Reshaping a minibinder against 5-carboxymethyl-2-hydroxymuconate isomerase

The starting design is a 91-residue minibinder that lays two helices against its target, 5-carboxymethyl-2-hydroxymuconate isomerase from Comamonas. Every structure and outcome here is computed from models of the interface, and none is measured.

Target sequence: MPHMYVEYTNNLQGLNEAALMEALNATVCGHPTVSDEADVKTRIAQVSHYRIGLNSAGRAFAHVELRLMAGRTAEVKKELSDRIAAVLKSVIPAQAGLEVQLSVDIVDMDKPSYFKGKL

Starting binder: GRRLAERLYRFANEFMEEAERRGSREAFRLYILLHRANVLLKKGPEARERVRRLLRRARRELREYLERNERFRRRFSFREFEEFIREFESQ

Structure prediction before any mutation:
């Protein structure tokens, strides 16, 4: 039951959030280990209060956390993080004078305690 | 359909690798297009006509891309992609 959390610094203005989330969802929904595309849920937030190391000037970040049920191998998780990183590189435009740092983290979820249902 | 969806996934990955290598917006669009087709293929036969349309569009765009990008043309088998489409259409 994949959940994606996307955060990026507000000095990345002009980022097409809809296009980014569409590409992220296409990537995760298309993965062989995802059986139901409707299970993939993504949210994105622009962060207005942040710090990058000791000097934020000329720096930005975009970070994706993908939460998945535990049980996938390290190789599958690395493949997913590499594909998500490639999406970030493809969608986020380079900006002169701005170092945009990208990161992706895959987090295992606890299957026995996870609830999934509908109203 | 699962065998076909797995092959589509592999083709999509080749386009992502190209997009990453070249910064190519066209290769990235092909990557997204193939994943959309892959998702629809997993849904079963009722989405079949939509998959067919997406694959025809992907073939056309890929042919144009290969004409302008000979390094990728040497790495990517257009013949295997066309064989995949024929196999899909024969089912």
């Amino acid at each position: 039951m994949p959940h994606m959390y996307v955060e990026y610094t507000n000095n990345l203005q002009g980022l097409n959030e809809a296009a980014l989330m569409e590409a992220l969802n296409a990537t995760v929904c298309g993965h062989p280990t995802v059986s139901d595309e409707a299970d993939v849920k993504t949210r994105i937030a622009q962060v207005s209060h942040y710090r990058i190391g000791l000097n934020s000037a000329g720096r930005a970040f975009a970070h994706v956390e993908l939460r998945l049920m535990a049980g996938r191998t390290a190789e599958v998780k690395k493949e997913l993080s590499d594909r998500i990183a490639a999406v970030l590189k493809s969608v986020i435009p380079a900006q002169a004078g701005l170092e945009v740092q990208l990161s992706v983290d895959i987090v295992d979820m606890d299957k026995p305690s996870y609830f999934k249902g509908k109203l | 359909g699962r065998r076909l969806a797995e092959r589509l996934y592999r083709f999509a990955n080749e386009f992502m690798e190209e997009a990453e290598r070249r910064g190519s917006r066209e290769a990235f669009r092909l990557y997204i297009l193939l994943h959309r087709a892959n998702v629809l293929l997993k849904k079963g036969p009722e989405a079949r006509e939509r998959v067919r349309r997406l694959l025809r569009r992907a073939r056309r765009e890929l042919r144009e891309y290969l004409e302008r990008n000979e390094r990728f043309r040497r790495r990517f088998s257009f013949r295997e992609f066309e064989e995949f489409i024929r196999e899909f259409e024969s089912q």

On the binder's first helix, Tyr9 rests against the target's loop at His31 and Pro32 and hydrogen bonds to its Glu79, while Met16 and Glu20 lie near the target's Ala86. The second binder helix follows the target from Ala23 to Glu37. Each candidate mutates the best design so far and is compared with it.

Does K42E retain, exceed or fall short of the starting design's binding? It falls short, in the prediction. The binder's Lys42 donates hydrogen bonds to the target's backbone at Cys29, His31 and Val34, and with glutamate the complex cannot be placed reliably. Backbone carbonyl oxygens welcome a positive amine, so a carboxylate probably repels them.

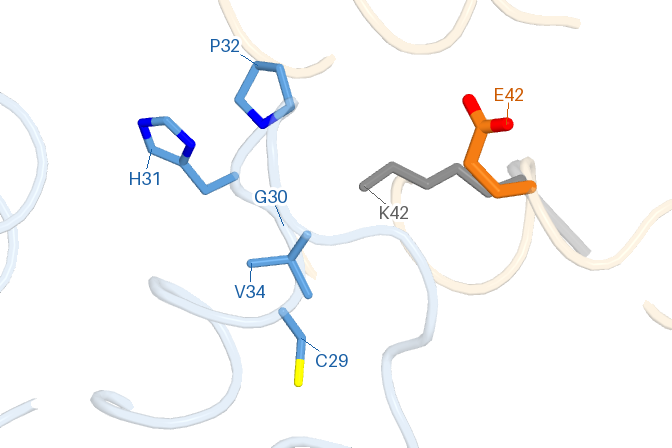
K42E beside the target's Cys29, His31 and Val34, with the old side chain gray, the new one orange and target residues blue. Dashes in these pictures mark polar contacts in a single prediction; a bond that most other predictions lack is treated as absent in the text.

If we introduce Y9L and H35G, should the binder improve? No, expect a large decline. Tyr9 covers the target's loop and His35 touches its Ala26 and Gly30, but the mutant has no dependable binding position. Leucine cannot hydrogen bond to the target's Glu79 and glycine tends to loosen helices, so either could be responsible.

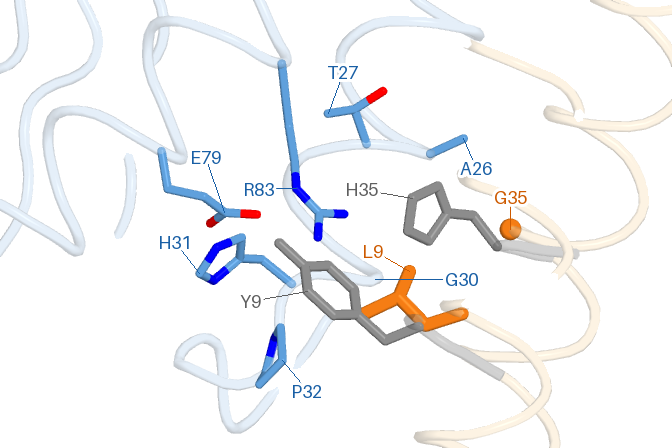
Y9L and H35G near the target's Ala26, Gly30, Pro32 and Glu79.

Should M16L with H35N leave binding intact, or change it? They change predicted binding greatly, for the better. Met16 lies on the target's Ala86 and Val87, whereas leucine meets Arg83 and Ala86. Asn35 keeps only the target's Ala26, and the binder's Glu20 now reaches the target's Lys89. Compact side chains may let the helices settle closer, though neither mutation can claim the gain alone. Both carry forward.

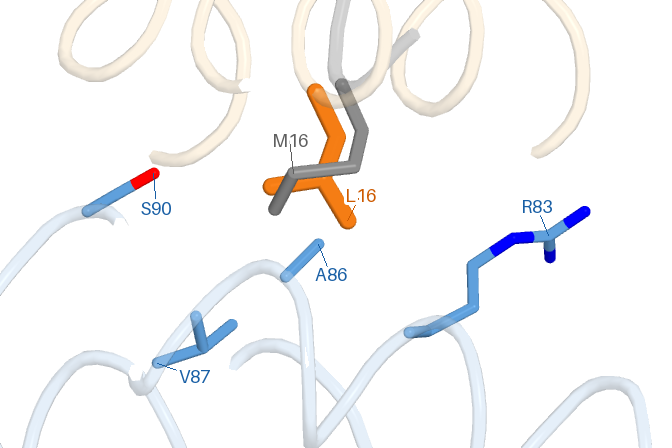
M16L beside the target's Arg83, Ala86 and Val87.

Do Y9F and E20A make the binder less effective? Yes, far less, according to the model. Phenylalanine stays on the loop but lacks the hydroxyl that here bonds to the target's Glu79 and Arg83. Ala20 still touches the target's Ala86 but loses both packing and a salt bridge with Lys89. The first helix thus gives up contacts at both ends.

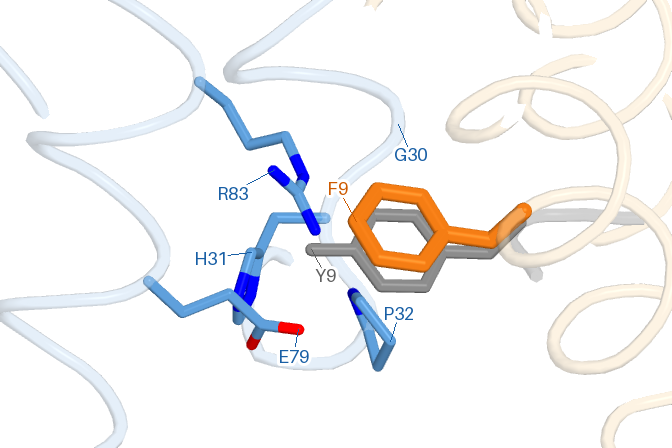
Y9F with the target's His31, Pro32, Glu79 and Arg83.

Would a candidate with Y9Q and E20Y be preferred? No, the best design so far is predicted to bind much better. The model finds no trustworthy arrangement for the mutant. Glutamine may miss the ring's broad contact with the target's Pro32, or tyrosine may crowd its Ala86 and Lys89.

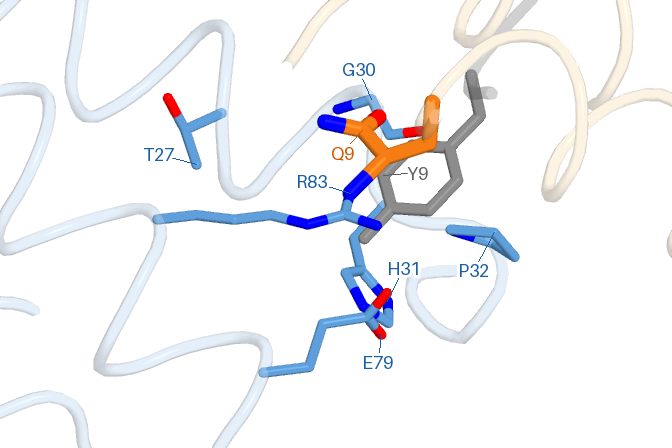
Y9Q near the target's His31, Pro32 and Glu79.

Do Y9D and L16Q help the binder stick? No, predicted binding is far worse. Again the docking is too uncertain to show new contacts. Aspartate would replace a ring with negative charge near the target's Glu79, and glutamine would put a polar group on its nonpolar Ala86, both plausible penalties.

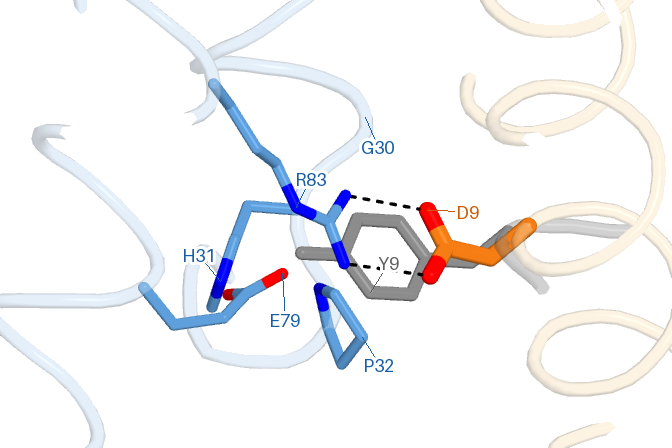
Y9D near the target's Pro32, Glu79 and Arg83.

How does E6K with R36N compare with the best design so far? It retains about the same computed binding. Lys6 leaves the target's Pro32, and Asn36 trades a salt bridge with its Glu22 for a graze of Ala26. These contacts look dispensable, but with no gain, neither mutation is kept.

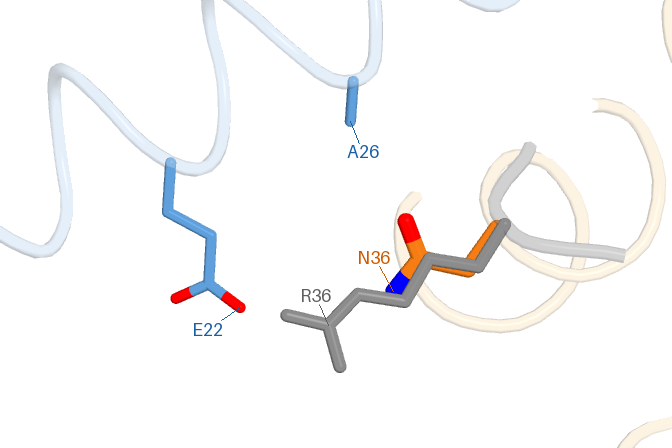
R36N beside the target's Glu22 and Ala26.

Should we expect an improvement from L16M and R36A? No, the model shows a decline. Methionine touches the target's Arg83 and Ala86 just as leucine does, Ala36 loses the bridge to its Glu22, and the binder's Glu20 lets go of the target's Lys89. Since the previous candidate tolerates losing Arg36, suspicion leans toward methionine, though alanine may contribute.

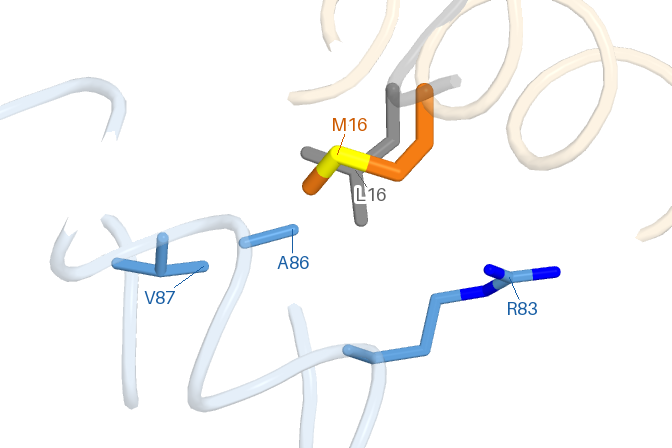
L16M against the target's Arg83, Ala86 and Val87.

Do R2K and E20K preserve binding or alter it? They alter it, sharply for the worse in the prediction. Binder position 2 makes no lasting target contact either way. Lys20 keeps the target's Ala86 but loses Lys89, so repulsion between the lysines is the likelier cause.

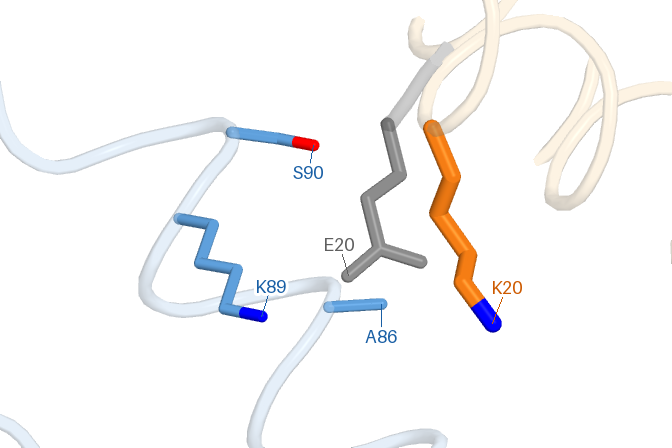
E20K beside the target's Ala86 and Lys89.

Does R36H make the binder less effective? No, it is modelled as about equally effective. Histidine only brushes the target's Glu22 and Ala26, and the salt bridge disappears. Perhaps water competes for that charge pair, leaving it little net value. Arg36 stays.

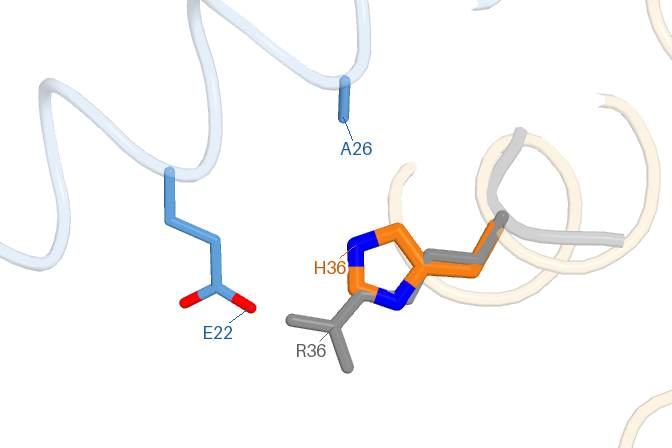
R36H near the target's Glu22 and Ala26.

Would F28L be preferred for engaging the target? Yes, it is predicted to bind better. Phe28 contacts the target's Ala23, Val87, Ser90 and Val91, while leucine keeps only Ser90. Meanwhile the binder's Ile32 gains the target's Glu22 and Ala26, although its Asn13 loses a hydrogen bond to the target's Arg83. The ring may have been propping the second helix away. Leu28 carries forward.

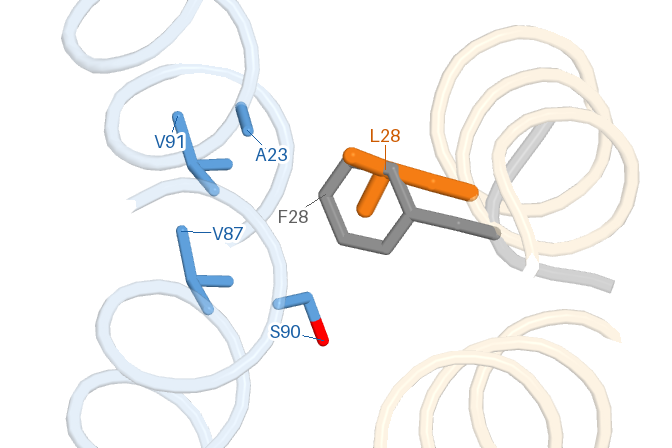
F28L among the target's Ala23, Val87, Ser90 and Val91.

Do Y9F and L16I tighten the binder's hold? No, computed binding worsens. Phenylalanine keeps its packing but loses the hydrogen bond to the target's Glu79, and the binder's Asn13 slips off the target's Arg83. Isoleucine touches the same residues as leucine, though branching near the backbone may suit the helix less. Their effects cannot be separated here.

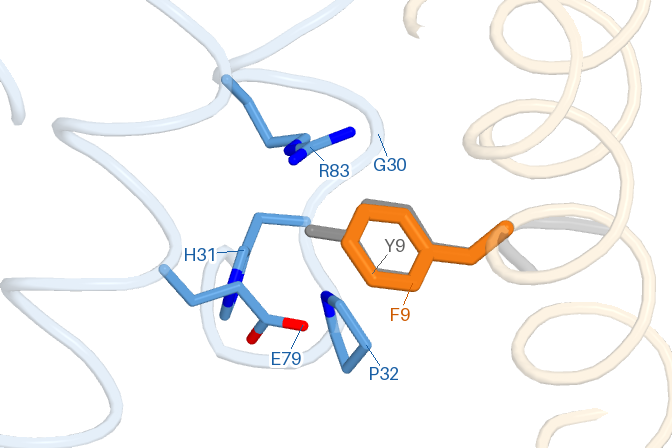
Y9F against the target's His31, Pro32 and Glu79.

Does E20V with N38I match, exceed or trail the best design so far? It exceeds it in predicted binding. Valine gives up the salt bridge but still packs against the target's Ala86 and Lys89, whose long stem is nonpolar. Ile38 covers the target's Gly30 without asparagine's backbone hydrogen bond. The binder's Asn13 regains its bond to the target's Arg83, while Glu17 loses a salt bridge there. Nonpolar cover may be worth more than the lost polar pairings, though the credit is shared. Both mutations stay.

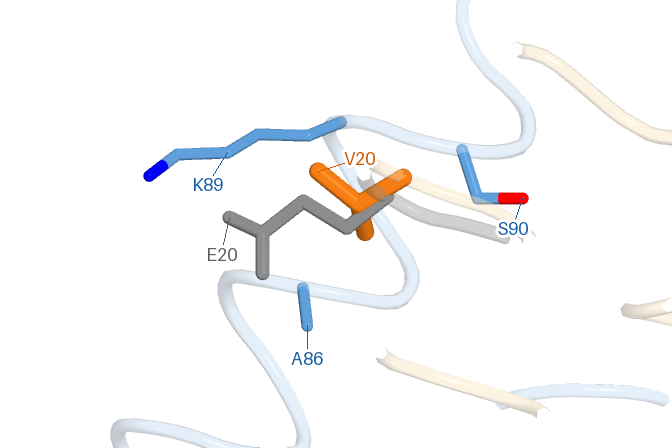
E20V beside the target's Ala86 and Lys89.

If we add Y31V and K42R, should binding improve? No, expect a steep drop. The binder's Tyr31 packs against and hydrogen bonds to the target's Thr27, which valine hardly reaches. Arg42 bonds to the target's backbone at Gly30 and His31, abandoning Cys29 and Val34. Its broad, flat tip may fit this loop poorly, but the missing tyrosine could matter as much.

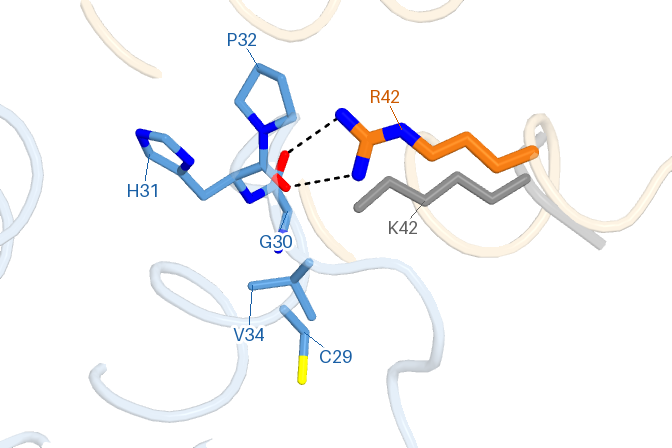
K42R beside the target's Cys29, Gly30, His31 and Val34.

Should Y9F with G23R shift binding or leave it intact? They leave it essentially intact in the model. Phe9 swaps the target's Glu79 for packing on Arg83. In a binder loop where glycine makes no steady contact, Arg23 hydrogen bonds to the target's backbone at Lys89 and Ile92. Either the mutations offset each other or both matter little, and neither is kept.

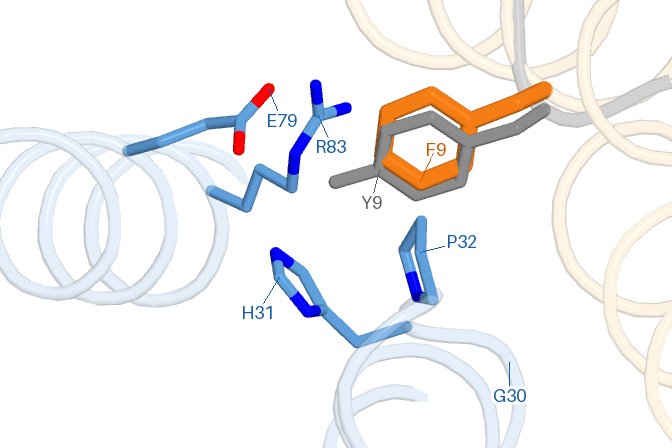
Y9F near the target's Pro32, Glu79 and Arg83.

Do F11I and G23R weaken the binder? No, it is predicted to be about as effective. Binder position 11 stays off the interface, and Arg23 forms the same backbone bonds. Even with Tyr9 present, they bring no evident gain.

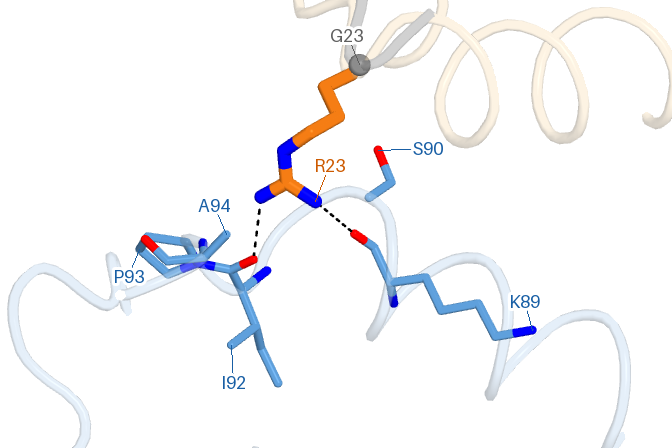
G23R beside the target's Lys89 and Ile92.

Would V20T with R36Y be the better choice? No, the best design so far has the better computed binding. Threonine hydrogen bonds to the target's Ala86 backbone in place of valine's packing there, and Tyr36 turns the salt bridge with its Glu22 into a hydrogen bond. Position 36 has been forgiving, which tentatively points to the lost nonpolar contact at 20.

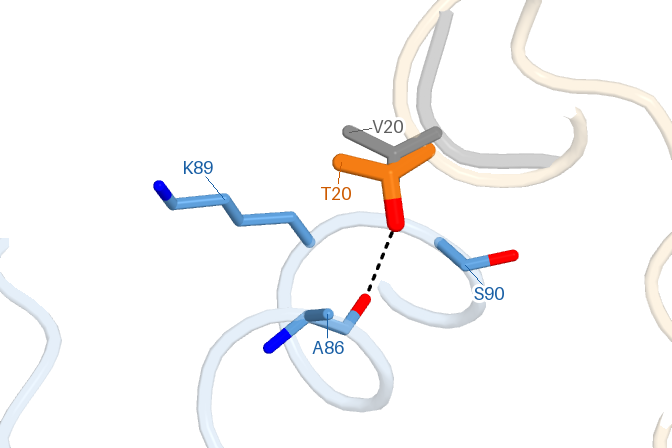
V20T beside the target's Ala86 and Lys89.

Does G23R alone make the binder stick better? No, predicted binding stays roughly where it was. Arginine again reaches the target's Lys89 and Ile92 backbone, perhaps only repaying the cost of pinning down a flexible side chain. This suggests that Y9F is also nearly neutral when paired with it.

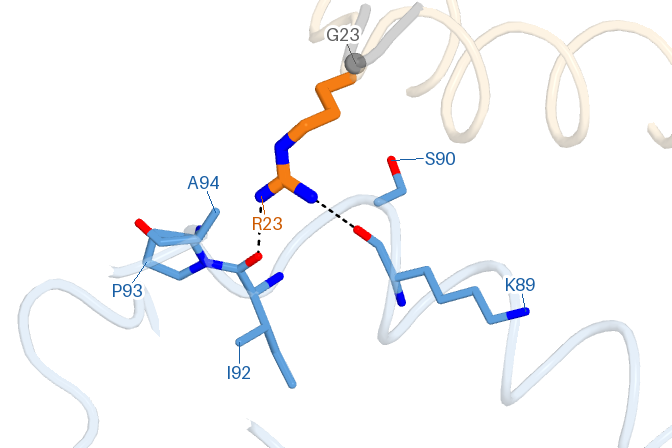
G23R with the target's Lys89, Ser90 and Ile92.

Does Y9F with L62A keep, beat or fall short of the current binding? It falls short in the prediction. Phe9 loses the hydrogen bond to the target's Glu79 but adds packing on Arg83. Position 62, on the binder's third helix, has no steady target contact. Alanine there might loosen the fold, but the contacts alone do not explain the decline.

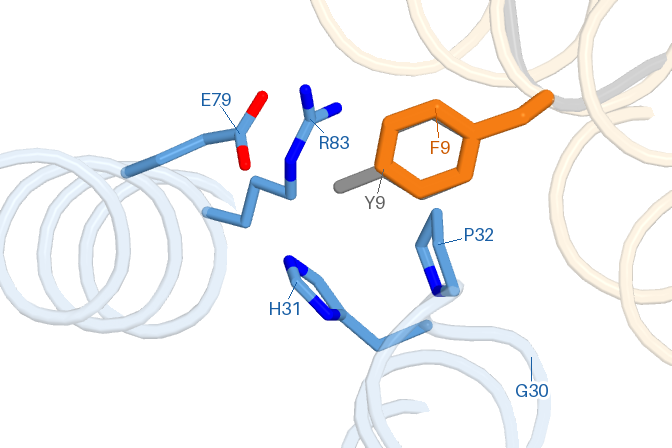
Y9F with the target's His31, Pro32, Glu79 and Arg83.

The best design overall carries M16L, E20V, F28L, H35N and N38I. It is predicted to bind far better than the start, with a confidently modelled interface.

Final binder: GRRLAERLYRFANEFLEEAVRRGSREALRLYILLNRAIVLLKKGPEARERVRRLLRRARRELREYLERNERFRRRFSFREFEEFIREFESQ

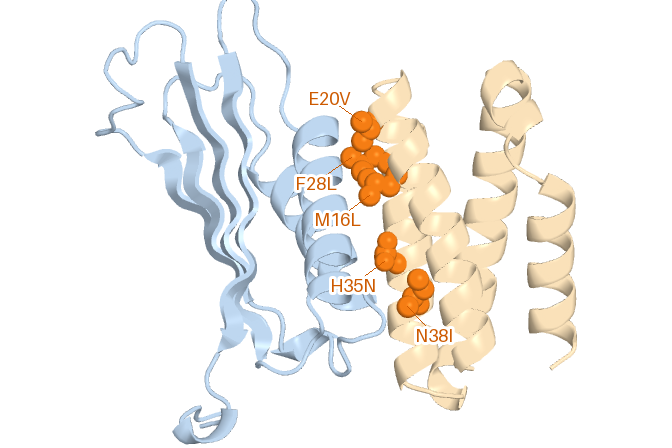
The final complex, with the target pale blue, the binder pale orange and side chains that differ from the start as orange spheres.

For this target, the predictions favor an aromatic ring at binder position 9 over the target's His31 and Pro32, with tyrosine the safer choice, and lysine at 42 to bond with that loop's backbone. They favor moderately sized nonpolar side chains elsewhere: Leu16 and Val20 around the target's Ala86, Leu28 in place of a ring, and Ile32 and Ile38 along the helix from its Glu22 to Gly30. The binder's compact Asn35 fits there too, while its Tyr31 and Asn13 bond to the target's Thr27 and Arg83. Much of this evidence comes from paired mutations, so individual preferences are tentative.

The predictions disfavor negative charge at binder position 42 and, less directly, arginine there, positive charge at 20, polar residues at 16 and losing the ring at 9. The salt bridge at 36 and extra hydrogen bonds from 23 appear to add little.